Antibody variants against a Rhizobium CheY-like domain

An arginine on one of the target's helices was the most distinctive residue of this site: the starting antibody met its positive charge with an aspartate and set leucines against it. The target was a response regulator CheY-like domain-containing protein from Rhizobium, possibly just one domain of it. The binder was an antibody Fv, made of the variable domains of a heavy chain (HC) and a light chain (LC).

Target sequence: MSDIVDTRAGATKVLVVEDEFFIADELRRKLTAAGLQVLGPVSSNERALDLLEQDRPDVAVLDVHLGEARVTAVAAKLRQLNVPIVLATASLAHELASDPVLAGAVILEKPTDFGLLIETVRRAVK

Starting design: VH: QVQLVQSGAEVKKPGASVKVSCKASGYDFLLSQMHWVRQAPGQGLEWMGYIQAINSLTSYHQNFKDRVTMTRDTSISTAYMELSRLRSDDTAVYYCARANGFGGGIGAFDIWGQGTTVTVSS VL: DIVMSQSPSSLSASVGDRVTITCKSSQSLYLDDLDKNGLAWYQQKPGKSPKLLIYWASTRASGVPDRFSGSGSGTDFTLTISSLQPEDFATYYCQQVYYGWTFGQGTKLEIK

Computed backbone of the complex, before any changes:
């Protein structure tokens, strides 16, 4: 008889898109410690879109800027999939109002308050 | 059911301020943006700005930027719009509206308050 | 700001008529990443708040009757009511959601 002790079956899946390694790793560690399953982290629109072809997250945490690119292509795909988006960004709210794919997403300012981030993620999947 | 209920009509003199409230029910207030739109008598709709309930981030249209303040009280799921230094051409119906950024519609306002008439006259 | 111009400013029509209202933007509302246009249509009856009819230029909001349809792309958009009903007496507004939130000036529809 095998004892299965992994209780993460049905855990909320969070896609993380962030190109700064130390920030991405901290997000992964904090979200995992909160009982969430992390998809990624990935650092580009292309890698995130590849993940989305294989798995559907329950919610996504996105940085707005991925190097010189904006996360707009991934955000558009997530909107099509009806997946909630949380932006964790240094960008100002009025700058994001001019991007219709990102406008209306929940914006959390950097530096990231992880308590607020985790609360926001859990509310978004309810 | 999802609902936005606004405070009652106001009559103000030029130079005064007005603060309109918008109470949300039936959805998670913290996960939405609350937009404010006004409509002068016989005129069209004019977007004023929004507030994000979870962290109070705001974005104001340039025409109102120096006179409008948008706030919220998360304990009672209520957004506020305050317009200062009122002029007679601020006479309008003021609406709050939800932009549903989660779950589908981008940028469109799917739920509106009933409107608050503000009359500015000397 | 993106300027939104509606045409006509007002019109009268009979029950059963097909009605067409147009909306033009000063720049394209096409969103390459979504293959959609950032345009919405609202209905506002006298003394009432606006009601969302159409978003993404052509997607009907929940509960909106089939007689309402939206079409167009880029800078030119159309709201069509295929068979006008008495309850359709209202003012109709287009709204761009491409870059900010700007409304057209409205089209008043009167029933003969």
């Amino acid at each position: 008889m095998s004892d299965i002790v992994d209780t993460r079956a049905g855990a909320t899946k969070v896609l993380v898109v962030e190109d700064e390694f130390f920030i991405a790793d901290e997000l992964r560690r904090k979200l995992t410690a909160a009982g969430l399953q992390v998809l990624g982290p990935v650092s580009s629109n292309e890698r995130a879109l590849d993940l989305l072809e294989q798995d559907r997250p329950d919610v996504a945490v996105l940085d707005v800027h991925l190097g010189e690119a904006r996360v707009t292509a991934v955000a558009a795909k997530l909107r099509q999939l009806n997946v909630p988006i949380v932006l964790a960004t240094a960008s100002l709210a009025h700058e994001l109002a001019s991007d219709p794919v990102l406008a209306g997403a929940v914006i959390l300012e950097k530096p990231t308050d992880f308590g607020l981030l985790i609360e926001t993620v859990r509310r978004a999947v309810k | 059911q999802v609902q936005l209920v606004q405070s009652g009509a106001e009559v103000k003199k030029p130079g005064a301020s007005v603060k309109v409230s918008c109470k949300a029910s039936g959805y998670d207030f913290l996960l939405s943006q609350m937009h404010w739109v006004r409509q002068a008598p016989g005129q069209g709709l004019e977007w004023m700005g929004y507030i994000q309930a979870i962290n109070s981030l705001t974005s104001y249209h340039q025409n109102f930027k120096d006179r409008v303040t948008m706030t919220r009280d998360t304990s009672i799921s209520t957004a506020y719009m305050e317009l200062s230094r009122l002029r007679s051409d601020d006479t309008a119906v003021y609406y709050c509206a939800r932009a549903n950024g989660f779950g589908g519609g981008i940028g469109a306002f799917d739920i509106w308050g009933q409107g608050t008439t503000v009359t500015v006259s000397s | 700001d993106i300027v939104m111009s509606q045409s006509p400013s007002s019109l009268s029509a009979s029950v059963g008529d097909r009605v067409t209202i147009t909306c033009k933007s000063s720049q394209s509302l096409y969103l390459d990443d979504l293959d959609k246009n950032g345009l919405a249509w609202y209905q506002q009856k006298p003394g009432k708040s606006p009601k969302l009819l159409i978003y993404w230029a052509s997607t009907r909001a929940s509960g909106v009757p089939d007689r309402f349809s939206g079409s167009g792309s880029g800078t030119d958009f159309t709201l069509t009511i295929s068979s006008l009903q008495p309850e359709d007496f209202a003012t109709y507004y287009c709204q761009q959601v491409y870059y900010g939130w700007t409304f057209g000036q409205g089209t008043k529809l009167e029933i003969k």

Residues are numbered sequentially along each chain shown, without an antibody numbering scheme. Every structure and effect described here came from computational prediction, and none was measured.

In the starting model, HC Asp28, Leu30 and Leu31 of CDR-H1 gathered at that arginine, target Arg123. CDR-H2 lay along the target strand running from Val106 to Glu109, and HC Phe102 of CDR-H3 rested on a hydrophobic patch formed by target Pro84, Ile85, Val106 and Ala124. The LC covered the target loop around Pro100 and the helix bearing Ala76. Each round made one mutation in the reference, meaning the best design up to that point, and was judged against it.

Round 1. HC G101R, in CDR-H3, was predicted to be harmless but brought no gain, so the starting design remained the reference. The glycine's backbone had formed a hydrogen bond with target Arg79. Arginine kept this bond, added others to the backbone of target Gly104 and Ala105, and lay against those residues and Val106. The cost of ordering a long, flexible side chain may have offset the extra contacts.

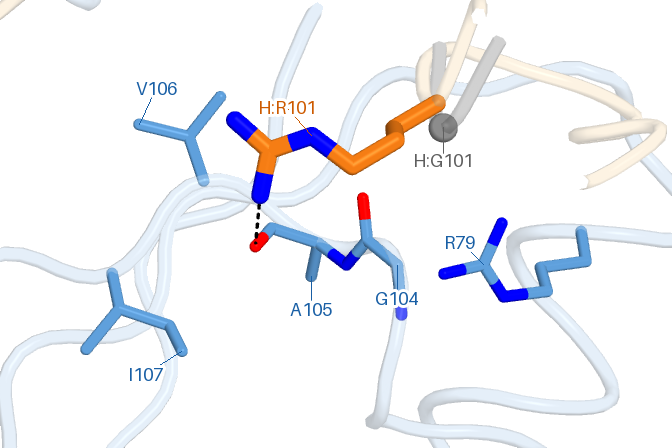
HC G101R near target Arg79, Gly104, Ala105 and Val106, with the old side chain in gray, the new one in orange and the target's residues in blue. The close-ups each come from a single predicted structure, whose polar contacts are dashed; the discussion ignores those that don't recur across predictions.

Round 2. LC L31W, in CDR-L1, left predicted binding about the same and was not kept. Leucine had rested on target Pro100, and tryptophan did likewise. Aromatic rings often pair well with proline, but here the larger side chain found no additional partner.

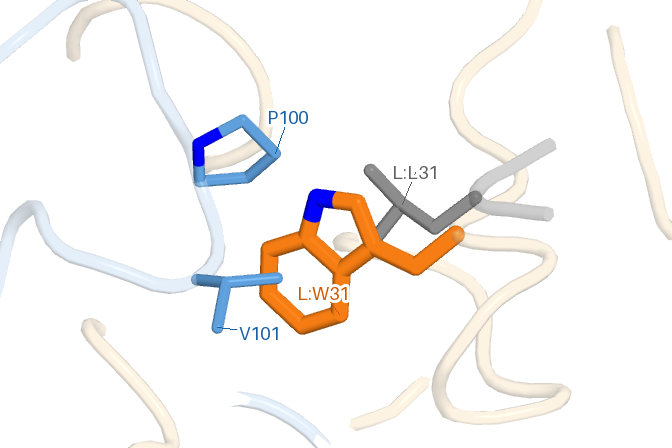
LC L31W beside target Pro100 and Val101.

Round 3. HC D28G, in CDR-H1, was predicted to weaken binding greatly. Aspartate had formed a salt bridge with target Arg123, and with glycine the antibody could no longer be placed on the target with confidence. Loss of the charge pair was the likely cause, although glycine may also have loosened the loop.

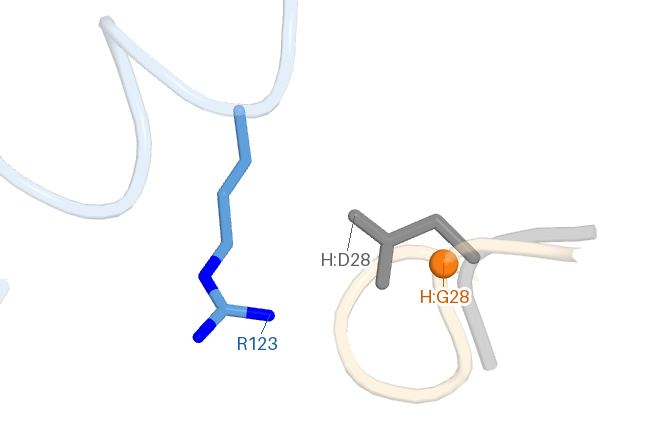
HC D28G shown with target Arg123.

Round 4. HC L31E, in the same loop, underperformed the reference in silico. Leucine had leaned against target Arg123, whereas the glutamate variant gave no reliable model of the complex. An acid beside an arginine can look attractive, but arginine also has a hydrocarbon stem, and its charge already had a partner in HC Asp28. Nonpolar contact probably served this position better.

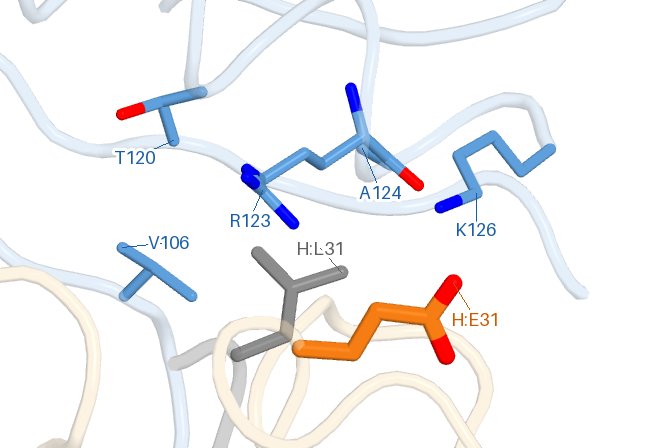
HC L31E with target Val106, Thr120, Arg123 and Ala124.

Round 5. The calculation disfavored HC L57Q, in CDR-H2. Leucine had spanned target Ala93, on a helix, and Ile107 and Glu109, on the strand. The bound arrangement became uncertain with glutamine, so its contacts could not be read. A polar amide was plausibly a poor substitute against the nonpolar alanine and isoleucine.

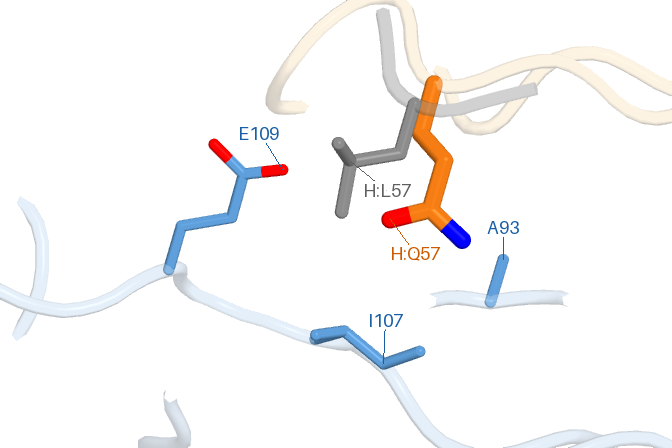
HC L57Q next to target Ala93, Ile107 and Glu109.

Round 6. HC Q52I, also in CDR-H2, was expected to reduce affinity sharply. Glutamine had lain against target Val106 and Ile107 while hydrogen bonding to the Ile107 backbone. No dependable complex emerged with isoleucine. Its side chain cannot form hydrogen bonds, so it may have left a polar group on the strand unsatisfied, despite suiting the hydrophobic neighbors.

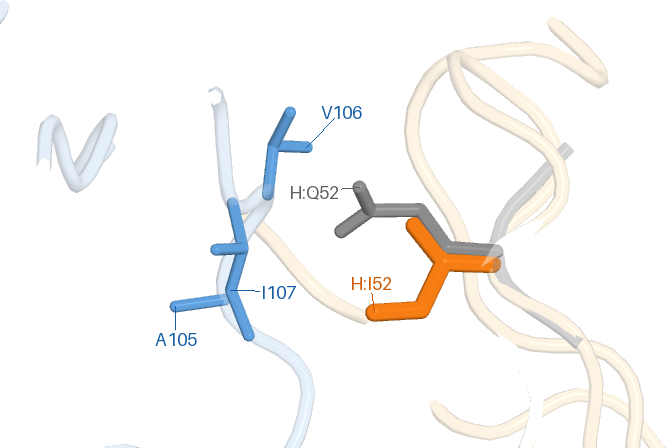
HC Q52I alongside target Ala105, Val106 and Ile107.

Round 7. LC L34Y, in CDR-L1, was predicted to be harmful. Leucine had fitted against target Ala76 and Val101, linking a helix and a loop. With tyrosine, the antibody's placement was in doubt. The long, rigid ring may have matched these small aliphatic residues less well than leucine's shape did.

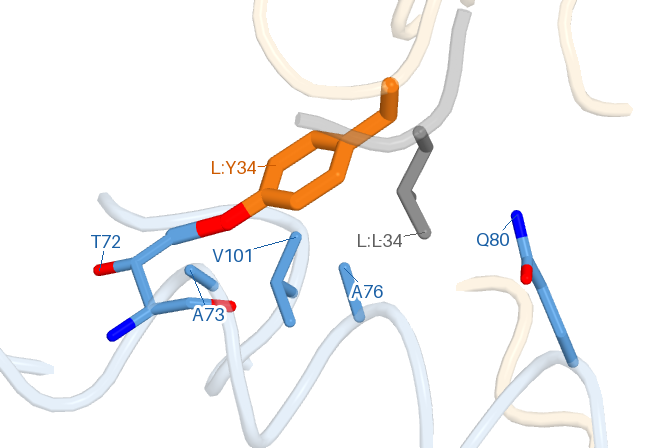
LC L34Y among target Thr72, Ala76, Gln80 and Val101.

Round 8. LC V97I, in CDR-L3, was neutral in the calculation and was not carried forward. Valine had only grazed target Pro100, and isoleucine made no consistent contact with the target. A conservative change at so marginal a position apparently had little to gain or lose.

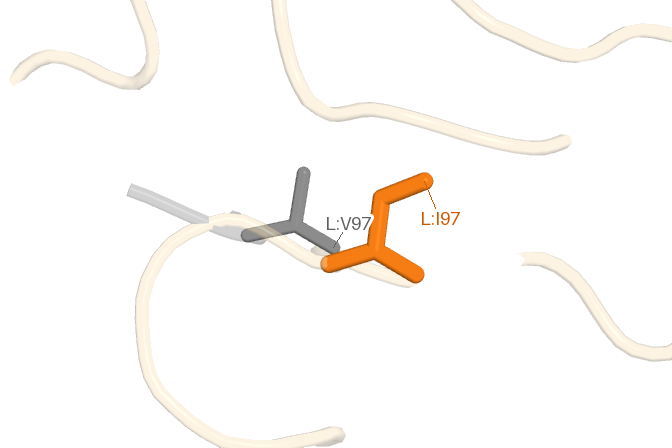
LC V97I, with no target residue near enough to be drawn.

Round 9. HC L57W was predicted to weaken binding. Leucine's contacts with target Ala93, Ile107 and Glu109 gave way to a complex too uncertain to interpret. Tryptophan offered ample hydrophobic surface, so the result suggested that size or shape also mattered at this CDR-H2 position.

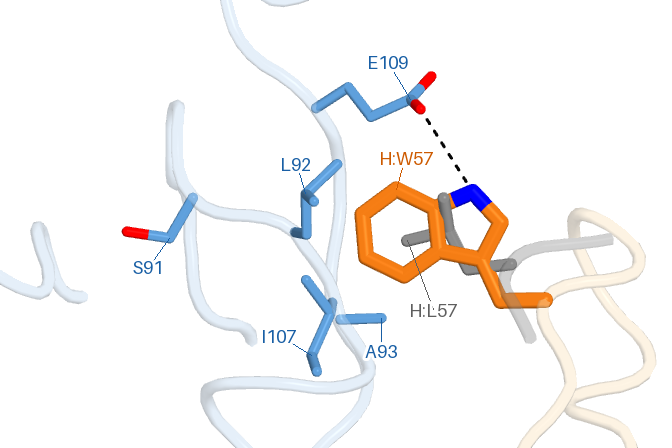
HC L57W with target Ser91, Leu92, Ala93, Ile107 and Glu109.

Round 10. HC L57F underperformed in silico. The smaller aromatic ring likewise yielded no trustworthy arrangement to replace leucine's fit between the target's helix and strand. Taken with glutamine and tryptophan, this pointed to a preference for a medium-sized aliphatic side chain.

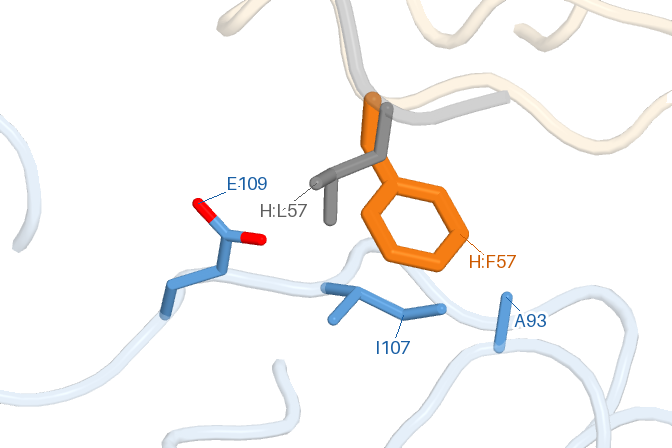
HC L57F beside target Ala93, Ile107 and Glu109.

Round 11. HC Q52N was strongly disfavored by the calculation, leaving the starting design as the reference. Asparagine retained an amide but was one methylene shorter than the glutamine that had bonded to the backbone of target Ile107, and the complex could not be modelled with confidence. Together with Q52I, this suggested that the position needed both the polar group and the reach to deliver it.

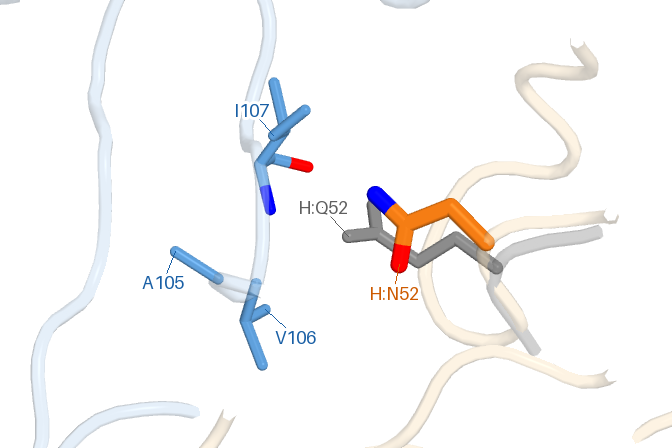
HC Q52N near target Ala105, Val106 and Ile107.

Round 12. LC Y99S, in CDR-L3, outperformed the starting design in silico and became the reference. Tyrosine had pressed on target Ser98, whereas serine only brushed Ala97 and Ser98. The contacts alone did not explain the gain. One possibility was that removing a bulky ring let the loop settle more comfortably beside the target helix.

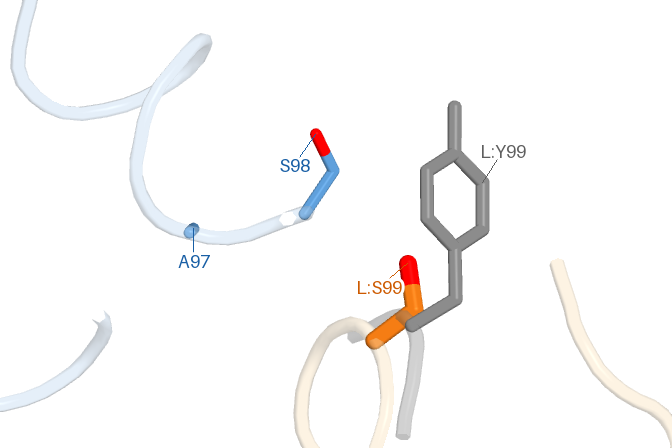
LC Y99S with target Ala97 and Ser98.

Round 13. HC A99F, in CDR-H3, was expected to enhance affinity greatly, and it joined LC Y99S in the reference. Alanine had made no lasting contact with the target, but phenylalanine reached target Gly104. Glycine leaves its backbone accessible, which can give a flat ring a surface to lie on. Elsewhere, HC Leu31 gained contact with target Val106, and LC Trp101 with target Ala103, so the benefit may have combined filled space with better seating of both chains.

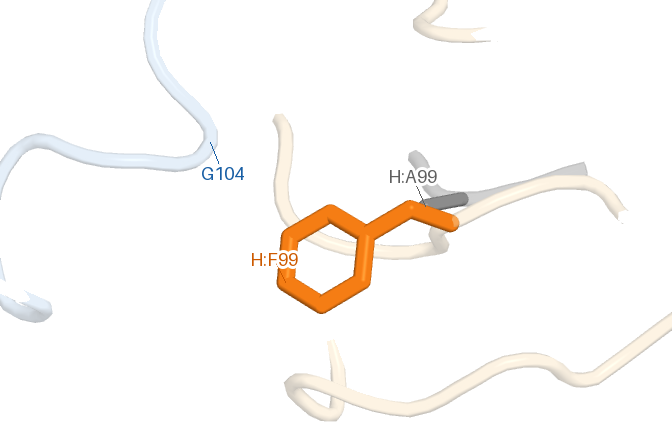
HC A99F shown with target Gly104.

Round 14. LC L34I was predicted to weaken binding and was set aside. Leucine had touched target Ala76 and Val101, while isoleucine kept only Ala76. LC Tyr98 gained contact with target Pro100, but the backbone of HC Gly105 lost a hydrogen bond to target Arg79. Isoleucine branches closer to the backbone than leucine does, so, as with tyrosine, a mismatch in shape was a reasonable explanation.

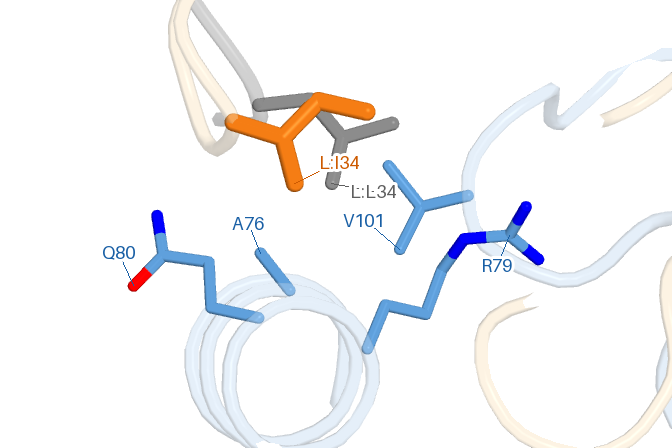
LC L34I among target Ala76, Arg79, Gln80 and Val101.

Round 15. HC L57Q, now made on the LC Y99S + HC A99F background, underperformed by a wide margin in silico. In this reference, leucine had rested on target Ala93 and Ile107. Glutamine contacted Ala93 and Glu109, hydrogen bonding to the glutamate and the alanine's backbone, but gave up Ile107. HC Tyr50 also gained packing and a hydrogen bond at target Ala93, and the HC Gly104 backbone bonded to target Asn82, while HC Gly105 lost its bond to target Arg79. New hydrogen bonds largely replace bonds to water, and these probably failed to repay the lost hydrophobic contact.

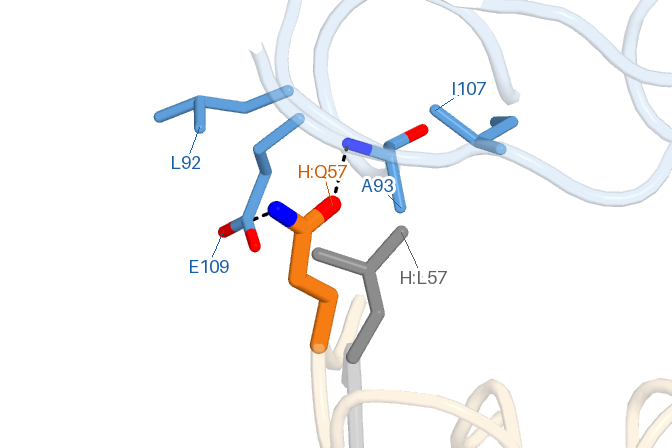
HC L57Q with target Leu92, Ala93, Ile107 and Glu109.

Round 16. The calculation favored LC G38F, in CDR-L1, and it was added to the reference. Glycine had no stable contact with the target, whereas phenylalanine lay against target Pro100, which LC Tyr98 now contacted too. In exchange, HC Leu31 lost target Val106, and the backbones of HC Gly101 and Gly105 lost their hydrogen bonds to target Arg79. Aromatic packing around the proline ring apparently outweighed those losses.

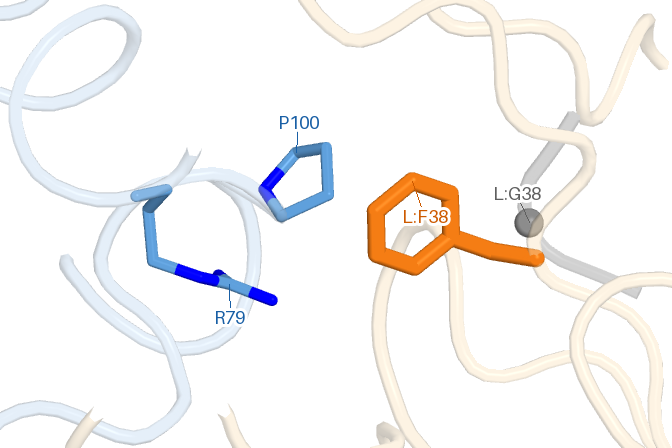
LC G38F near target Arg79 and Pro100.

Round 17. LC D33N, in CDR-L1, made no appreciable difference to predicted binding, and the reference stood. Both aspartate and asparagine sat against target Ala76 and used their backbone to hydrogen bond with target Gln80, although LC Leu31 lost contact with target Pro100 in the variant. Neither interaction at LC position 33 required a negative charge, which probably explained the tolerance.

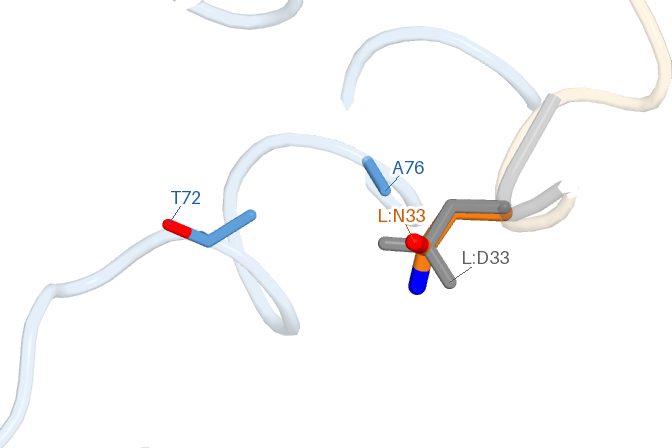
LC D33N beside target Thr72 and Ala76.

The best design overall was LC Y99S + HC A99F + LC G38F. It far outperformed the starting design in silico, and its interface was predicted with confidence.

Final design: VH: QVQLVQSGAEVKKPGASVKVSCKASGYDFLLSQMHWVRQAPGQGLEWMGYIQAINSLTSYHQNFKDRVTMTRDTSISTAYMELSRLRSDDTAVYYCARFNGFGGGIGAFDIWGQGTTVTVSS VL: DIVMSQSPSSLSASVGDRVTITCKSSQSLYLDDLDKNFLAWYQQKPGKSPKLLIYWASTRASGVPDRFSGSGSGTDFTLTISSLQPEDFATYYCQQVYSGWTFGQGTKLEIK

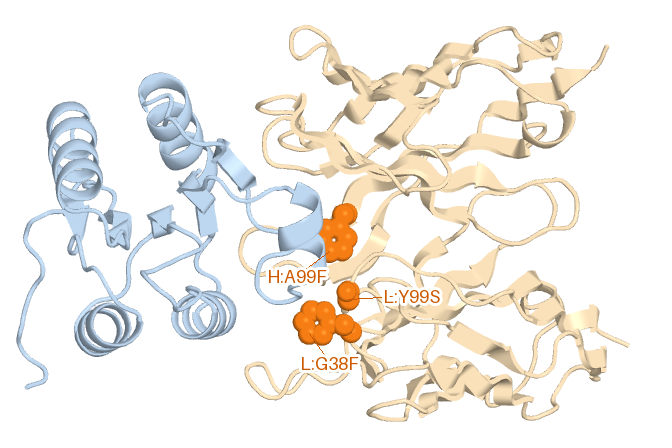
The whole final complex, with the target in pale blue, the binder in pale orange and the side chains that differ from the start as orange spheres.

On the HC, the predictions favored an acidic Asp28 paired with target Arg123, with a nonpolar Leu31 beside it. Along the target strand, they favored HC Gln52, an amide long enough to reach the Ile107 backbone, and HC Leu57, an aliphatic side chain fitting target Ala93 and Ile107. Phenylalanine was much preferred to alanine at HC position 99, although its contact with target Gly104 was not among those of the final model. HC Leu30, Gln33, Ile54, Asn55 and Phe102 also formed part of that interface but were never varied.

On the LC, the predictions favored an aromatic Phe38 against target Pro100, Leu34 against the target helix bearing Ala76, and a small serine at position 99. The changes to avoid were removing the HC Asp28 salt bridge, putting an acid at HC Leu31, shortening HC Gln52 or removing its amide, making HC Leu57 polar or aromatic, and reshaping LC Leu34. Across the series, well-fitted side chains appeared to matter more to predicted binding than additional hydrogen bonds.